The target is a lipoyl-binding domain-containing protein from Burkholderiales.

Target sequence: MSQEIEIRTDTAGTLLKIVAAPDALMSAGDDIAIMESMKMEIPLQAPAAGFIAEFFFEEGALLEEDAVLARFVLS

Starting nanobody, numbered sequentially along the chain: QVQLVESGGGLVQAGGSLRLSCAVSGRTLSNREMGWFRQAPGKEREFVATISRRGTRTLYADSVKGRFTISRDTAKNMVFLQMNSLKIEDTALYYCAVNEYDGWYSGYYEELYNYWGQGTQVTVSS

The two are predicted to dock like this:
């Protein structure tokens, strides 16, 4: 593991669904989670190969802009 | 097919200003996290600035904070870098880059950016 990043929200909204399982290897573009903002579902996707080490919120949570949703480890 | 085209580079005296532009073509890349990187001769490419898909969040390398401003025009799918108070050490080839996936990654690692322009040269003279 060389690098870690934060998966952040771009806008405020509700965390509708957590799609990624923690520690499961992901490919770039895989869905991490789905948010709802302004009546639209917005997928949050893995930016590169890696895995989610930790989620900081549960489904149903209200998230502010720029909230840290998850810690992602680049492979 | 995705294409990024930088423009606005040139020769400028120290203390001067330049504005770089990046036009992005390709419908999968509208509304994405975008950034600027630079590479000086003999050095590794380094992060300069990044902007979120809506333009509401930005991150800057420490070496450019207060002098450079990243902005975007989401309707035209363009990103800009306003460079003020230029220093000789800002001399570099400046690249525009885009992350093709949905999210805000605060991404100053090159691995997060999938498409890159060919760069525009900025040369700062004393």
């Amino acid at each position: 593991m060389s690098q870690e990043i934060e998966i952040r929200t771009d806008t405020a909204g509700t965390l509708l669904k957590i799609v990624a399982a923690p520690d499961a290897l992901m490919s770039a573009g895989d869905d991490i989670a789905i948010m709802e903002s302004m009546k639209m579902e917005i997928p949050l996707q893995a930016p590169a190969a890696g895995f989610i080490a930790e989620f900081f919120f549960e489904e149903g949570a209200l998230l502010e802009e720029d909230a840290v949703l998850a810690r992602f480890v680049l492979s | 097919q995705v294409q990024l085209v930088e423009s606005g580079g040139g020769l400028v005296q120290a203390g001067g200003s330049l504005r770089l532009s990046c036009a992005v073509s390709g419908r999968t890349l509208s509304n994405r996290e975008m950034g600027w990187f630079r590479q000086a001769p003999g050095k590794e490419r380094e992060f300069v600035a990044t902007i979120s898909r809506r333009g509401t969040r930005t991150l800057y390398a420490d070496s450019v904070k207060g002098r450079f401003t990243i902005s975007r025009d989401t309707a035209k799918n363009m990103v800009f870098l306003q460079m003020n108070s230029l220093k000789i050490e800002d001399t570099a080839l400046y690249y525009c880059a885009v992350n093709e996936y949905d999210g805000w990654y605060s991404g100053y690692y090159e691995e997060l950016y999938n498409y890159w322009g060919q760069g525009t040269q900025v040369t700062v003279s004393s």

Every structure and binding outcome here comes from a computed prediction, and none from a measurement.

## Mutant 1: positions 56 and 102

With Thr56→Lys and Asp102→Val, the nanobody comes out about level in the prediction, so the starting design remains the current lead. Residue 56, in CDR2, only grazes target Glu65 before and after. Residue 102, in CDR3, hydrogen-bonds to target Gln45 through its backbone, and valine keeps both this bonding and the packing there. Main-chain bonds can survive a change of side chain, which probably explains the tolerance.

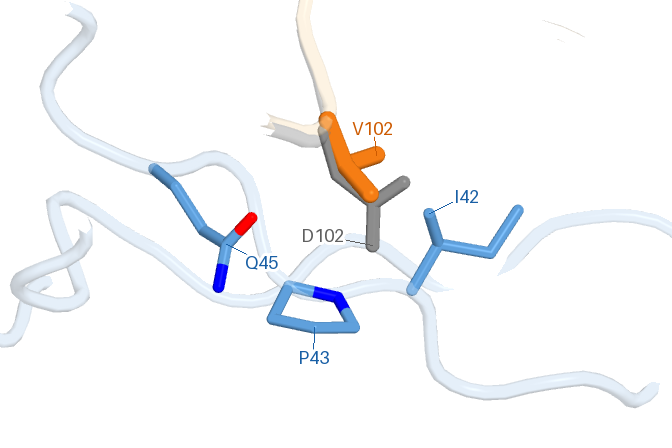
Asp102→Val, with the old side chain in gray, the new one in orange, and target Ile42, Pro43 and Gln45 in blue. Each close-up shows one of several predicted models, with close polar atoms joined by dashes; the text goes by what most predictions agree on, which may be fewer bonds.

## Mutant 2: positions 54 and 109

The pair Arg54→Thr and Tyr109→Glu is computed to be unfavorable. In the current lead, Arg54 hydrogen-bonds to the backbone of target Asp10, and Tyr109 rests against target Gln3, Ile5 and Leu74. The mutant cannot be placed reliably, so its contacts are unknown. Threonine may lack the reach, and a carboxylate is likely to suit a largely hydrophobic patch poorly.

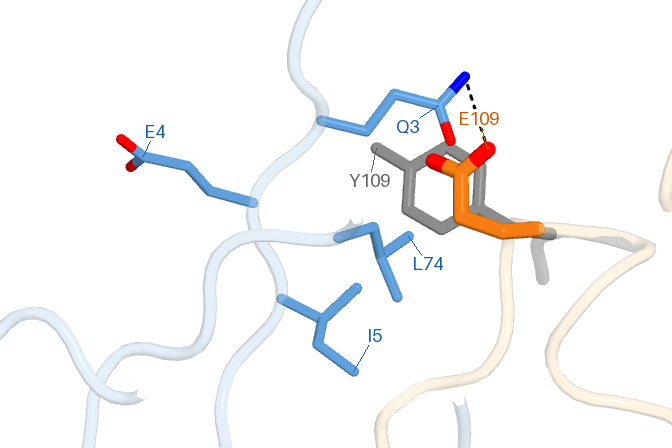
Tyr109→Glu beside target Gln3, Glu4, Ile5 and Leu74.

## Mutant 3: positions 101 and 109

Combining Tyr101→Thr with Tyr109→Thr is predicted to destabilize the complex greatly. Tyr101 normally lies across target Ala28, Gly29, Gln45 and Pro47, while Tyr109 covers the patch around target Ile5. No dependable binding geometry emerges. Small, branched threonines probably cannot replace the broad rings, though the cost cannot be divided between the sites.

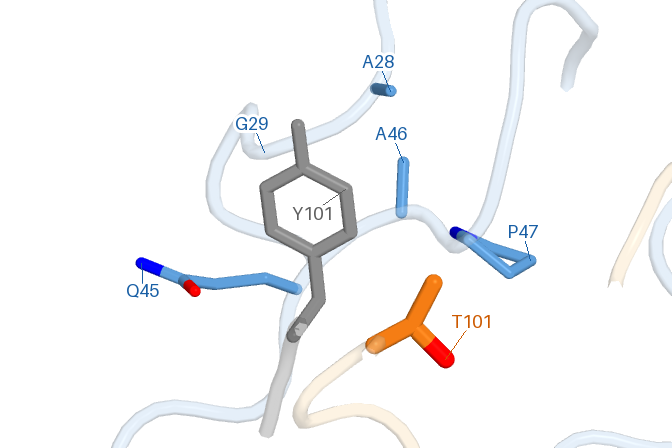
Tyr101→Thr with target Ala28, Gly29, Gln45 and Pro47.

## Mutant 4: positions 57 and 102

The mutant carrying Arg57→Asn and Asp102→Tyr comes out ahead in the prediction and becomes the current lead. Asn57 gives up arginine's salt bridge to target Asp66, but stays against that residue and hydrogen-bonds to target Glu65. Tyr102 preserves the backbone bonds to target Gln45 and adds contact with target Pro43. Aromatic rings pack well on proline, a plausible source of gain, but either mutation could be responsible.

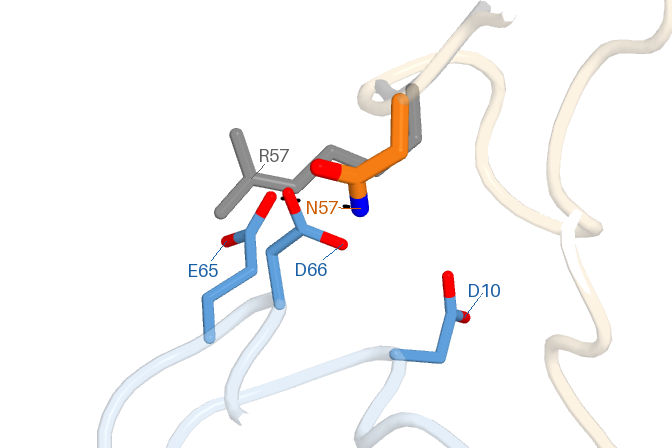
Arg57→Asn near target Asp10, Glu65 and Asp66.

## Mutant 5: positions 57, 109 and 112

Together, Asn57→Arg, Tyr109→Pro and Leu112→Val are computed to be unfavorable. The restored arginine forms salt bridges with target Glu65 and Asp66, and Pro109 touches the same residues as tyrosine did. Val112 keeps target Pro47 but no longer reaches target Ile5 or Leu74. Thinner hydrophobic packing may outweigh the added charge pairs, which are often worth little at an exposed surface.

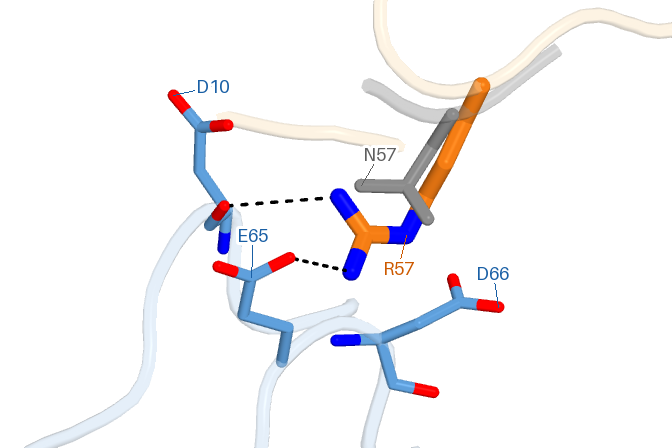
Asn57→Arg with target Asp10, Glu65 and Asp66.

## Mutant 6: positions 52 and 101

Ser52→Asn with Tyr101→Lys comes out far behind in the prediction. In the current lead, Ser52 hydrogen-bonds to target Asp10, and Tyr101 covers the uncharged surface around target Ala28 and Pro47. The mutant has no trustworthy pose. A flexible, charged lysine seems a poor substitute for a flat ring, but this pair alone cannot establish the cause.

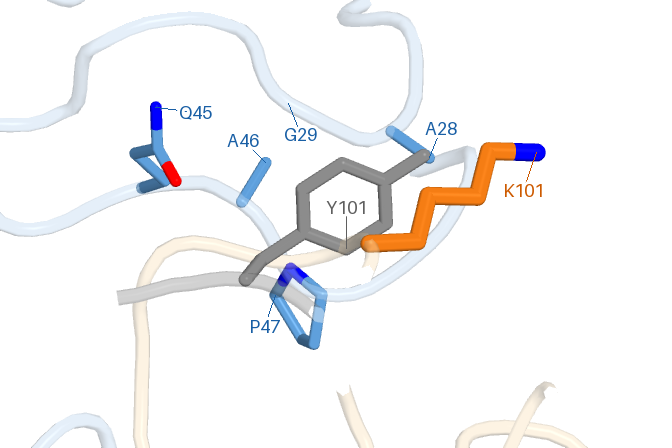
Tyr101→Lys, overlaid on the earlier design's pose, with target Ala28, Gly29, Gln45 and Pro47.

## Mutant 7: positions 52 and 111

Introducing Ser52→Arg and Glu111→Ile is predicted to destabilize the complex. Arg52 trades serine's hydrogen bond to target Asp10 for a salt bridge with target Asp66, and binder Asn57 loses its packing on Asp66. Ile111 meets target Leu74, whereas glutamate only brushed target Gln3. The new contacts apparently fail to compensate, perhaps because the long arginine disturbs the polar network of CDR2.

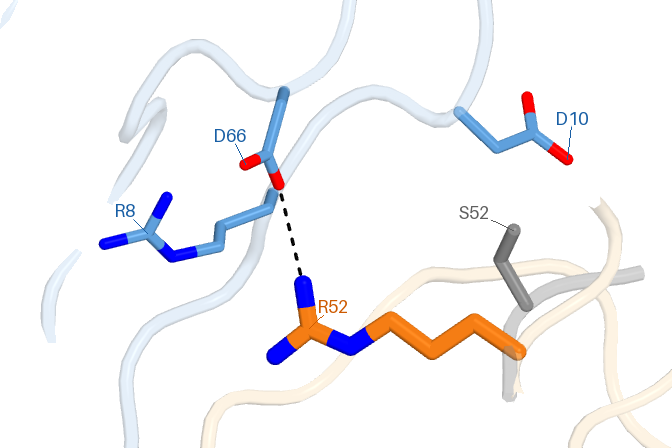
Ser52→Arg among target Arg8, Asp10 and Asp66.

## Mutant 8: positions 52 and 112

Ser52→Asn, now paired with Leu112→Ile, is computed to be favorable, and both mutations enter the current lead. Asn52 keeps the hydrogen bond to target Asp10. Ile112 holds target Pro47 and Leu74 while releasing Ile5. Elsewhere, binder Arg53 gains packing on target Asp10, and binder Asn99 bonds to the backbone of target Pro47, so the benefit may come from subtly reseated loops. The tolerance of Asn52 also points to Lys101 as the likelier problem in mutant 6.

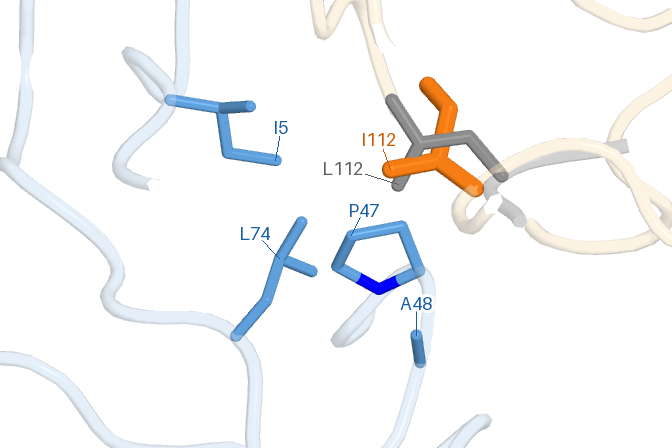
Leu112→Ile beside target Ile5, Pro47, Ala48 and Leu74.

## Mutant 9: positions 54 and 101

With Arg54→Tyr and Tyr101→Ala, the design falls behind in the prediction. Tyr54 still leans on target Asp10, but lacks arginine's bond to that residue's backbone and its salt bridge with target Glu65. Ala101 scarcely reaches the surface that tyrosine covered, and binder Asn99 loses its bond to target Pro47. Both the polar and the packing losses probably contribute.

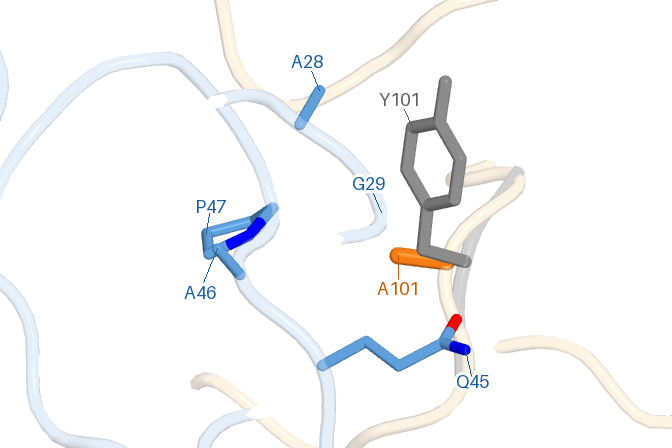
Tyr101→Ala facing target Ala28, Gly29, Gln45, Ala46 and Pro47.

## Mutant 10: positions 57 and 101

Asn57→Gly plus Tyr101→Leu is computed to be strongly unfavorable. Glycine removes the side chain that engaged target Glu65 and Asp66, and leucine replaces the ring lying on target Ala28 and Gly29. The modelled pose is too uncertain to show new contacts. Hydrophobicity alone may be insufficient at 101, although a more flexible CDR2 could also be costly.

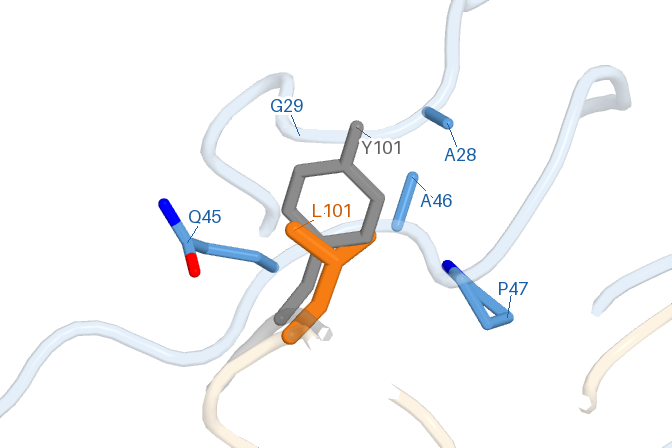
Tyr101→Leu near target Ala28, Gly29, Gln45 and Pro47.

## Mutant 11: positions 54 and 105

The combination of Arg54→Ser and Tyr105→Val is predicted to destabilize the complex severely. Ser54 loses target Asp10 and only skims target Glu65. Val105 still contacts target Ile5, Ile7 and Pro47, but has no hydroxyl to bond with the backbone of target Gln45. Binder Asn99 and Ile112 also lose contacts, suggesting that the damage spreads beyond the mutated sites.

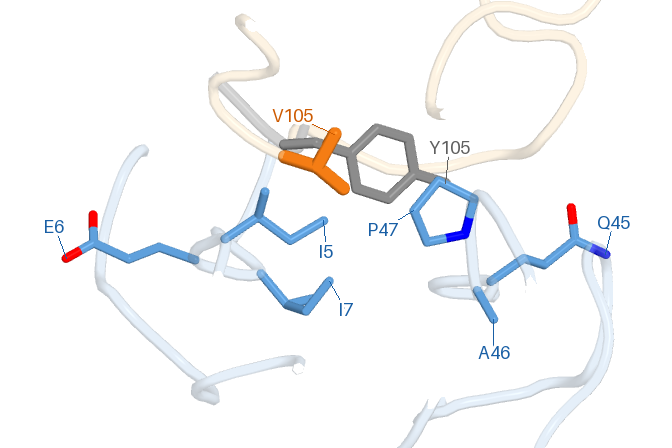
Tyr105→Val among target Ile5, Ile7, Gln45 and Pro47.

## Mutant 12: positions 105 and 109

Tyr105→Trp with Tyr109→Val comes out behind in the prediction. Tryptophan keeps the packing on target Ile5, Ile7 and Pro47 but, like valine before it, misses the bond to the target's Gln45 backbone. Val109 retains only target Gln3, leaving Ile5 and Leu74. A bigger ring at 105 apparently cannot make up for these losses.

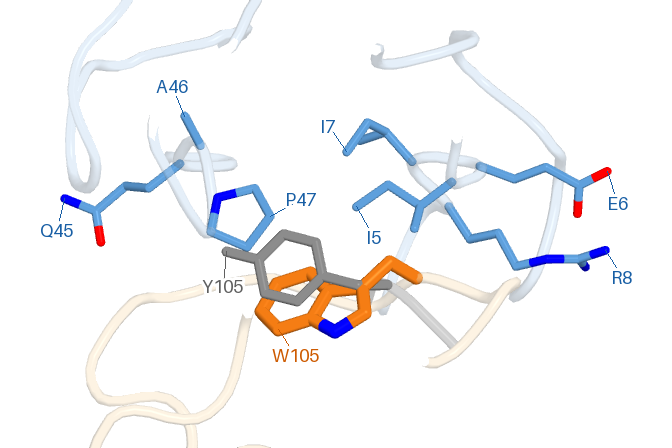
Tyr105→Trp with target Ile5, Ile7, Gln45 and Pro47.

## Mutant 13: positions 109 and 114

Tyr109→Leu and Asn114→Ser are together computed to be roughly neutral, and the current lead is unchanged. Leucine covers target Gln3, Ile5 and Leu74 as tyrosine does, which suggests that 109 needs hydrophobic reach more than aromaticity. Ser114 gives up only a faint touch on target Pro47. A new bond from binder Tyr108 to the backbone of target Glu4 may offset contacts lost by binder Asn99 and Ile112.

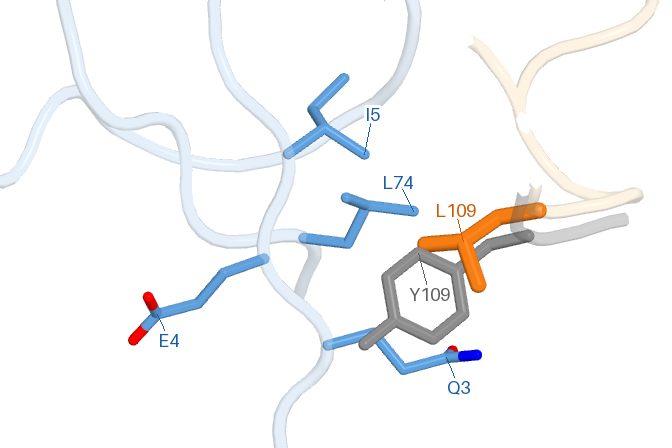
Tyr109→Leu alongside target Gln3, Glu4, Ile5 and Leu74.

## Mutant 14: positions 31, 33 and 111

The set Asn31→Asp, Glu33→Gln and Glu111→Gln is predicted to stabilize the complex greatly, and all three pass into the current lead. Whereas Glu111 hardly met the target, Gln111 packs against target Leu74 and hydrogen-bonds to the backbone of target Ser75. An amide can donate a hydrogen bond, which a carboxylate cannot. Binder Ser106 also gains backbone pairing with target Glu6.

Residues 31 and 33, in CDR1, make no lasting target contact before or after, so contacts do not explain any part they play. Lower net negative charge may help against this acidic target, but no single mutation can be credited.

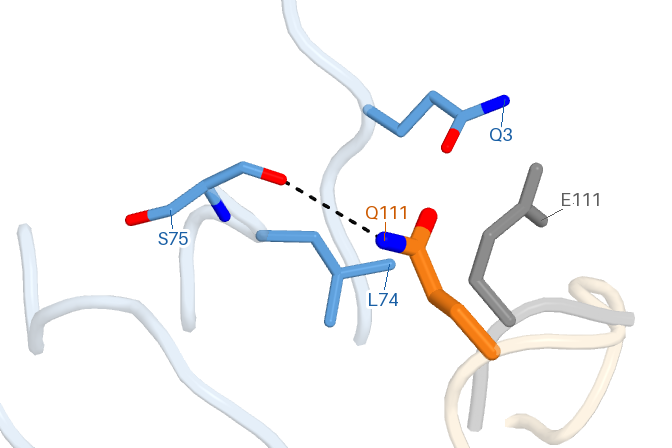
Glu111→Gln beside target Gln3, Leu74 and Ser75.

## Mutant 15: positions 54 and 112

Arg54→Phe with Ile112→Phe lands far behind in the prediction. Phe54 lies against target Thr11 and Met40, abandoning the backbone bond to target Asp10 and the salt bridge with target Glu65. Phe112 touches the same residues as isoleucine, while binder Thr56, Tyr101 and Trp104 all lose contacts. A nonpolar ring probably cannot serve the acidic site as arginine does, and extra bulk at 112 may add strain.

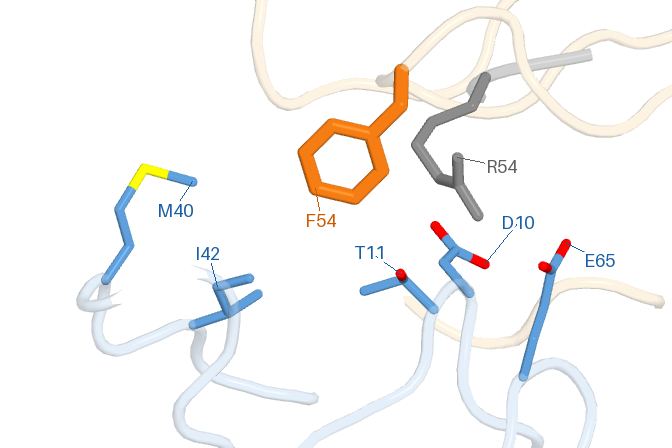
Arg54→Phe among target Asp10, Thr11, Met40 and Glu65.

## Mutant 16: positions 99 and 104

Asn99→Trp together with Trp104→Tyr is computed to be highly unfavorable. Trp99 replaces a hydrogen bond to the backbone of target Pro47 with packing on target Ala46 and Pro47. Tyr104 keeps the backbone pairing with target Arg8, but loses tryptophan's contact with target Asp10 and hydrogen bond to target Asp66. Binder Gln111 also lets go of target Ser75, possibly because the bulky Trp99 shifts CDR3.

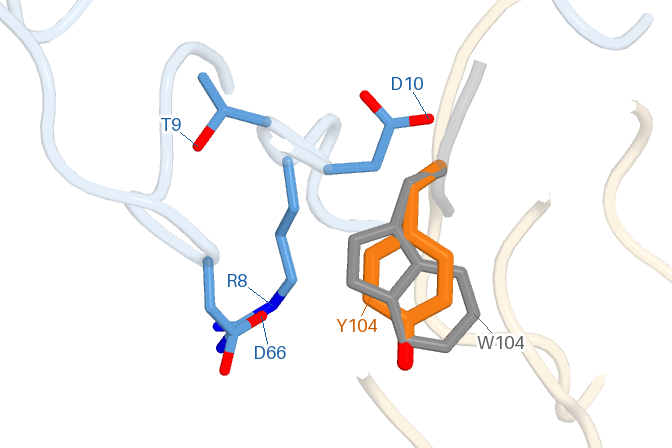
Trp104→Tyr with target Arg8, Thr9, Asp10 and Asp66.

## Mutant 17: positions 56 and 104

Pairing Thr56→Gly with Trp104→Tyr is predicted to destabilize the complex. In the current lead, Thr56 hydrogen-bonds to target Glu65. Glycine loses that bond, and the salt bridge from binder Arg54 to the same glutamate disappears too. Tyr104 again misses target Asp10 and Asp66. The repeated loss suggests that the indole's shape and NH donor fit this site, though neither mutant isolates the change.

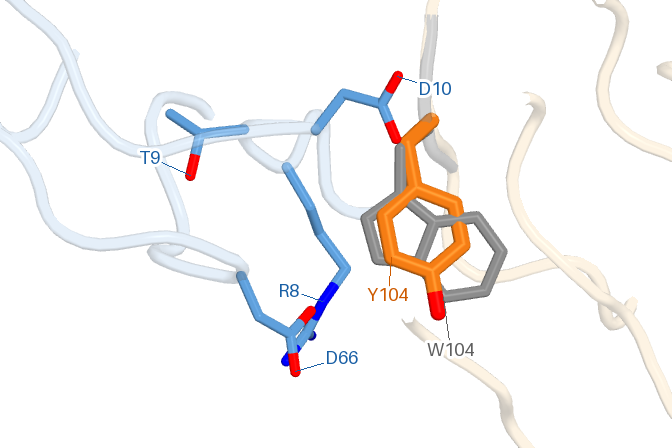
Trp104→Tyr next to target Arg8, Thr9, Asp10 and Asp66.

## Mutant 18: positions 99 and 106

The mutant with Asn99→Phe and Ser106→Tyr comes out behind in the prediction. Phe99 loses the bond to target Pro47 and finds no stable contact in return. Tyr106 keeps main-chain pairing with target Glu6 and reaches target Arg8, but forfeits serine's side-chain bond to the Glu6 backbone. Binder Gln111 again releases target Ser75. Added aromatic surface seems a poor exchange for these hydrogen bonds.

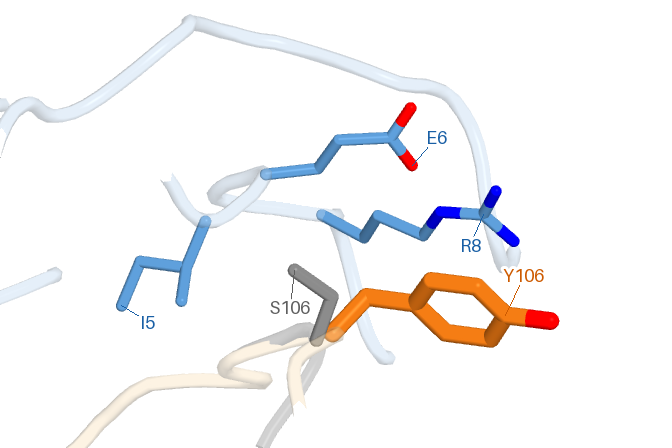
Ser106→Tyr alongside target Ile5, Glu6 and Arg8.

## Mutant 19: positions 57, 102 and 105

Asn57→Asp, Tyr102→Asp and Tyr105→Arg are jointly computed to be very unfavorable. With no credible pose for the mutant, the reasoning rests on the old contacts. Asp57 would face the like charges of target Glu65 and Asp66, Asp102 would remove the ring from target Pro43, and Arg105 would bring charge against target Ile7 and Pro47. Any of these could contribute.

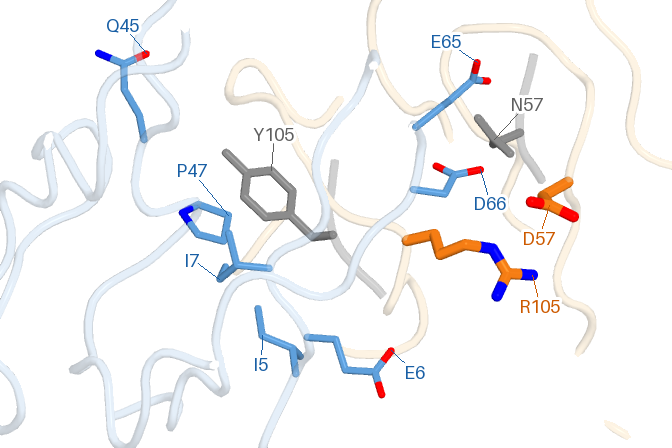
Tyr105→Arg and Asn57→Asp with target Ile5, Ile7, Gln45, Pro47, Glu65 and Asp66.

## The resulting design

The best design overall is mutant 14, which comes out far ahead of the start in the prediction. It carries Asn31→Asp, Glu33→Gln, Ser52→Asn, Arg57→Asn, Asp102→Tyr, Glu111→Gln and Leu112→Ile.

Final sequence: QVQLVESGGGLVQAGGSLRLSCAVSGRTLSDRQMGWFRQAPGKEREFVATINRRGTNTLYADSVKGRFTISRDTAKNMVFLQMNSLKIEDTALYYCAVNEYYGWYSGYYEQIYNYWGQGTQVTVSS

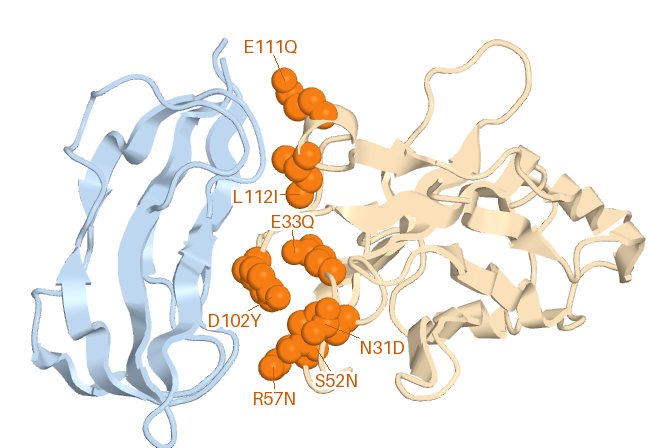
The whole final complex, with the target in pale blue, the binder in pale orange, and side chains that differ from the start as orange spheres.

## What this target wants

Because every mutant combines mutations, the preferences of single positions are inferences. Opposite the target's acidic Asp10, Glu65 and Asp66, the predictions favor a CDR2 rich in hydrogen-bond donors: arginine at 53 and 54, with neutral Asn52, Thr56 and Asn57. More positive charge is not automatically better, since mutants adding arginine at 52 or 57 fall behind.

In CDR3, the predictions favor backbone pairing of binder residues 102, 104 and 106 with target Gln45, Arg8 and Glu6, supported by aromatic side chains. Tyr101 covers target Ala28 and Gly29, Tyr102 meets target Pro43, and Trp104 bonds to target Asp66. Tyr105 combines hydrophobic packing with a bond to the target's backbone. Around target Leu74, the preferred binder residues are tyrosine or leucine at 109, glutamine at 111 and isoleucine at 112, while 99 and 106 do best small and polar.

The predictions argue against replacing Arg54, Tyr101, Trp104 or Tyr105, shortening 109 to valine or threonine, putting charge on the hydrophobic patches, and trading a well-placed hydrogen bond for bulk.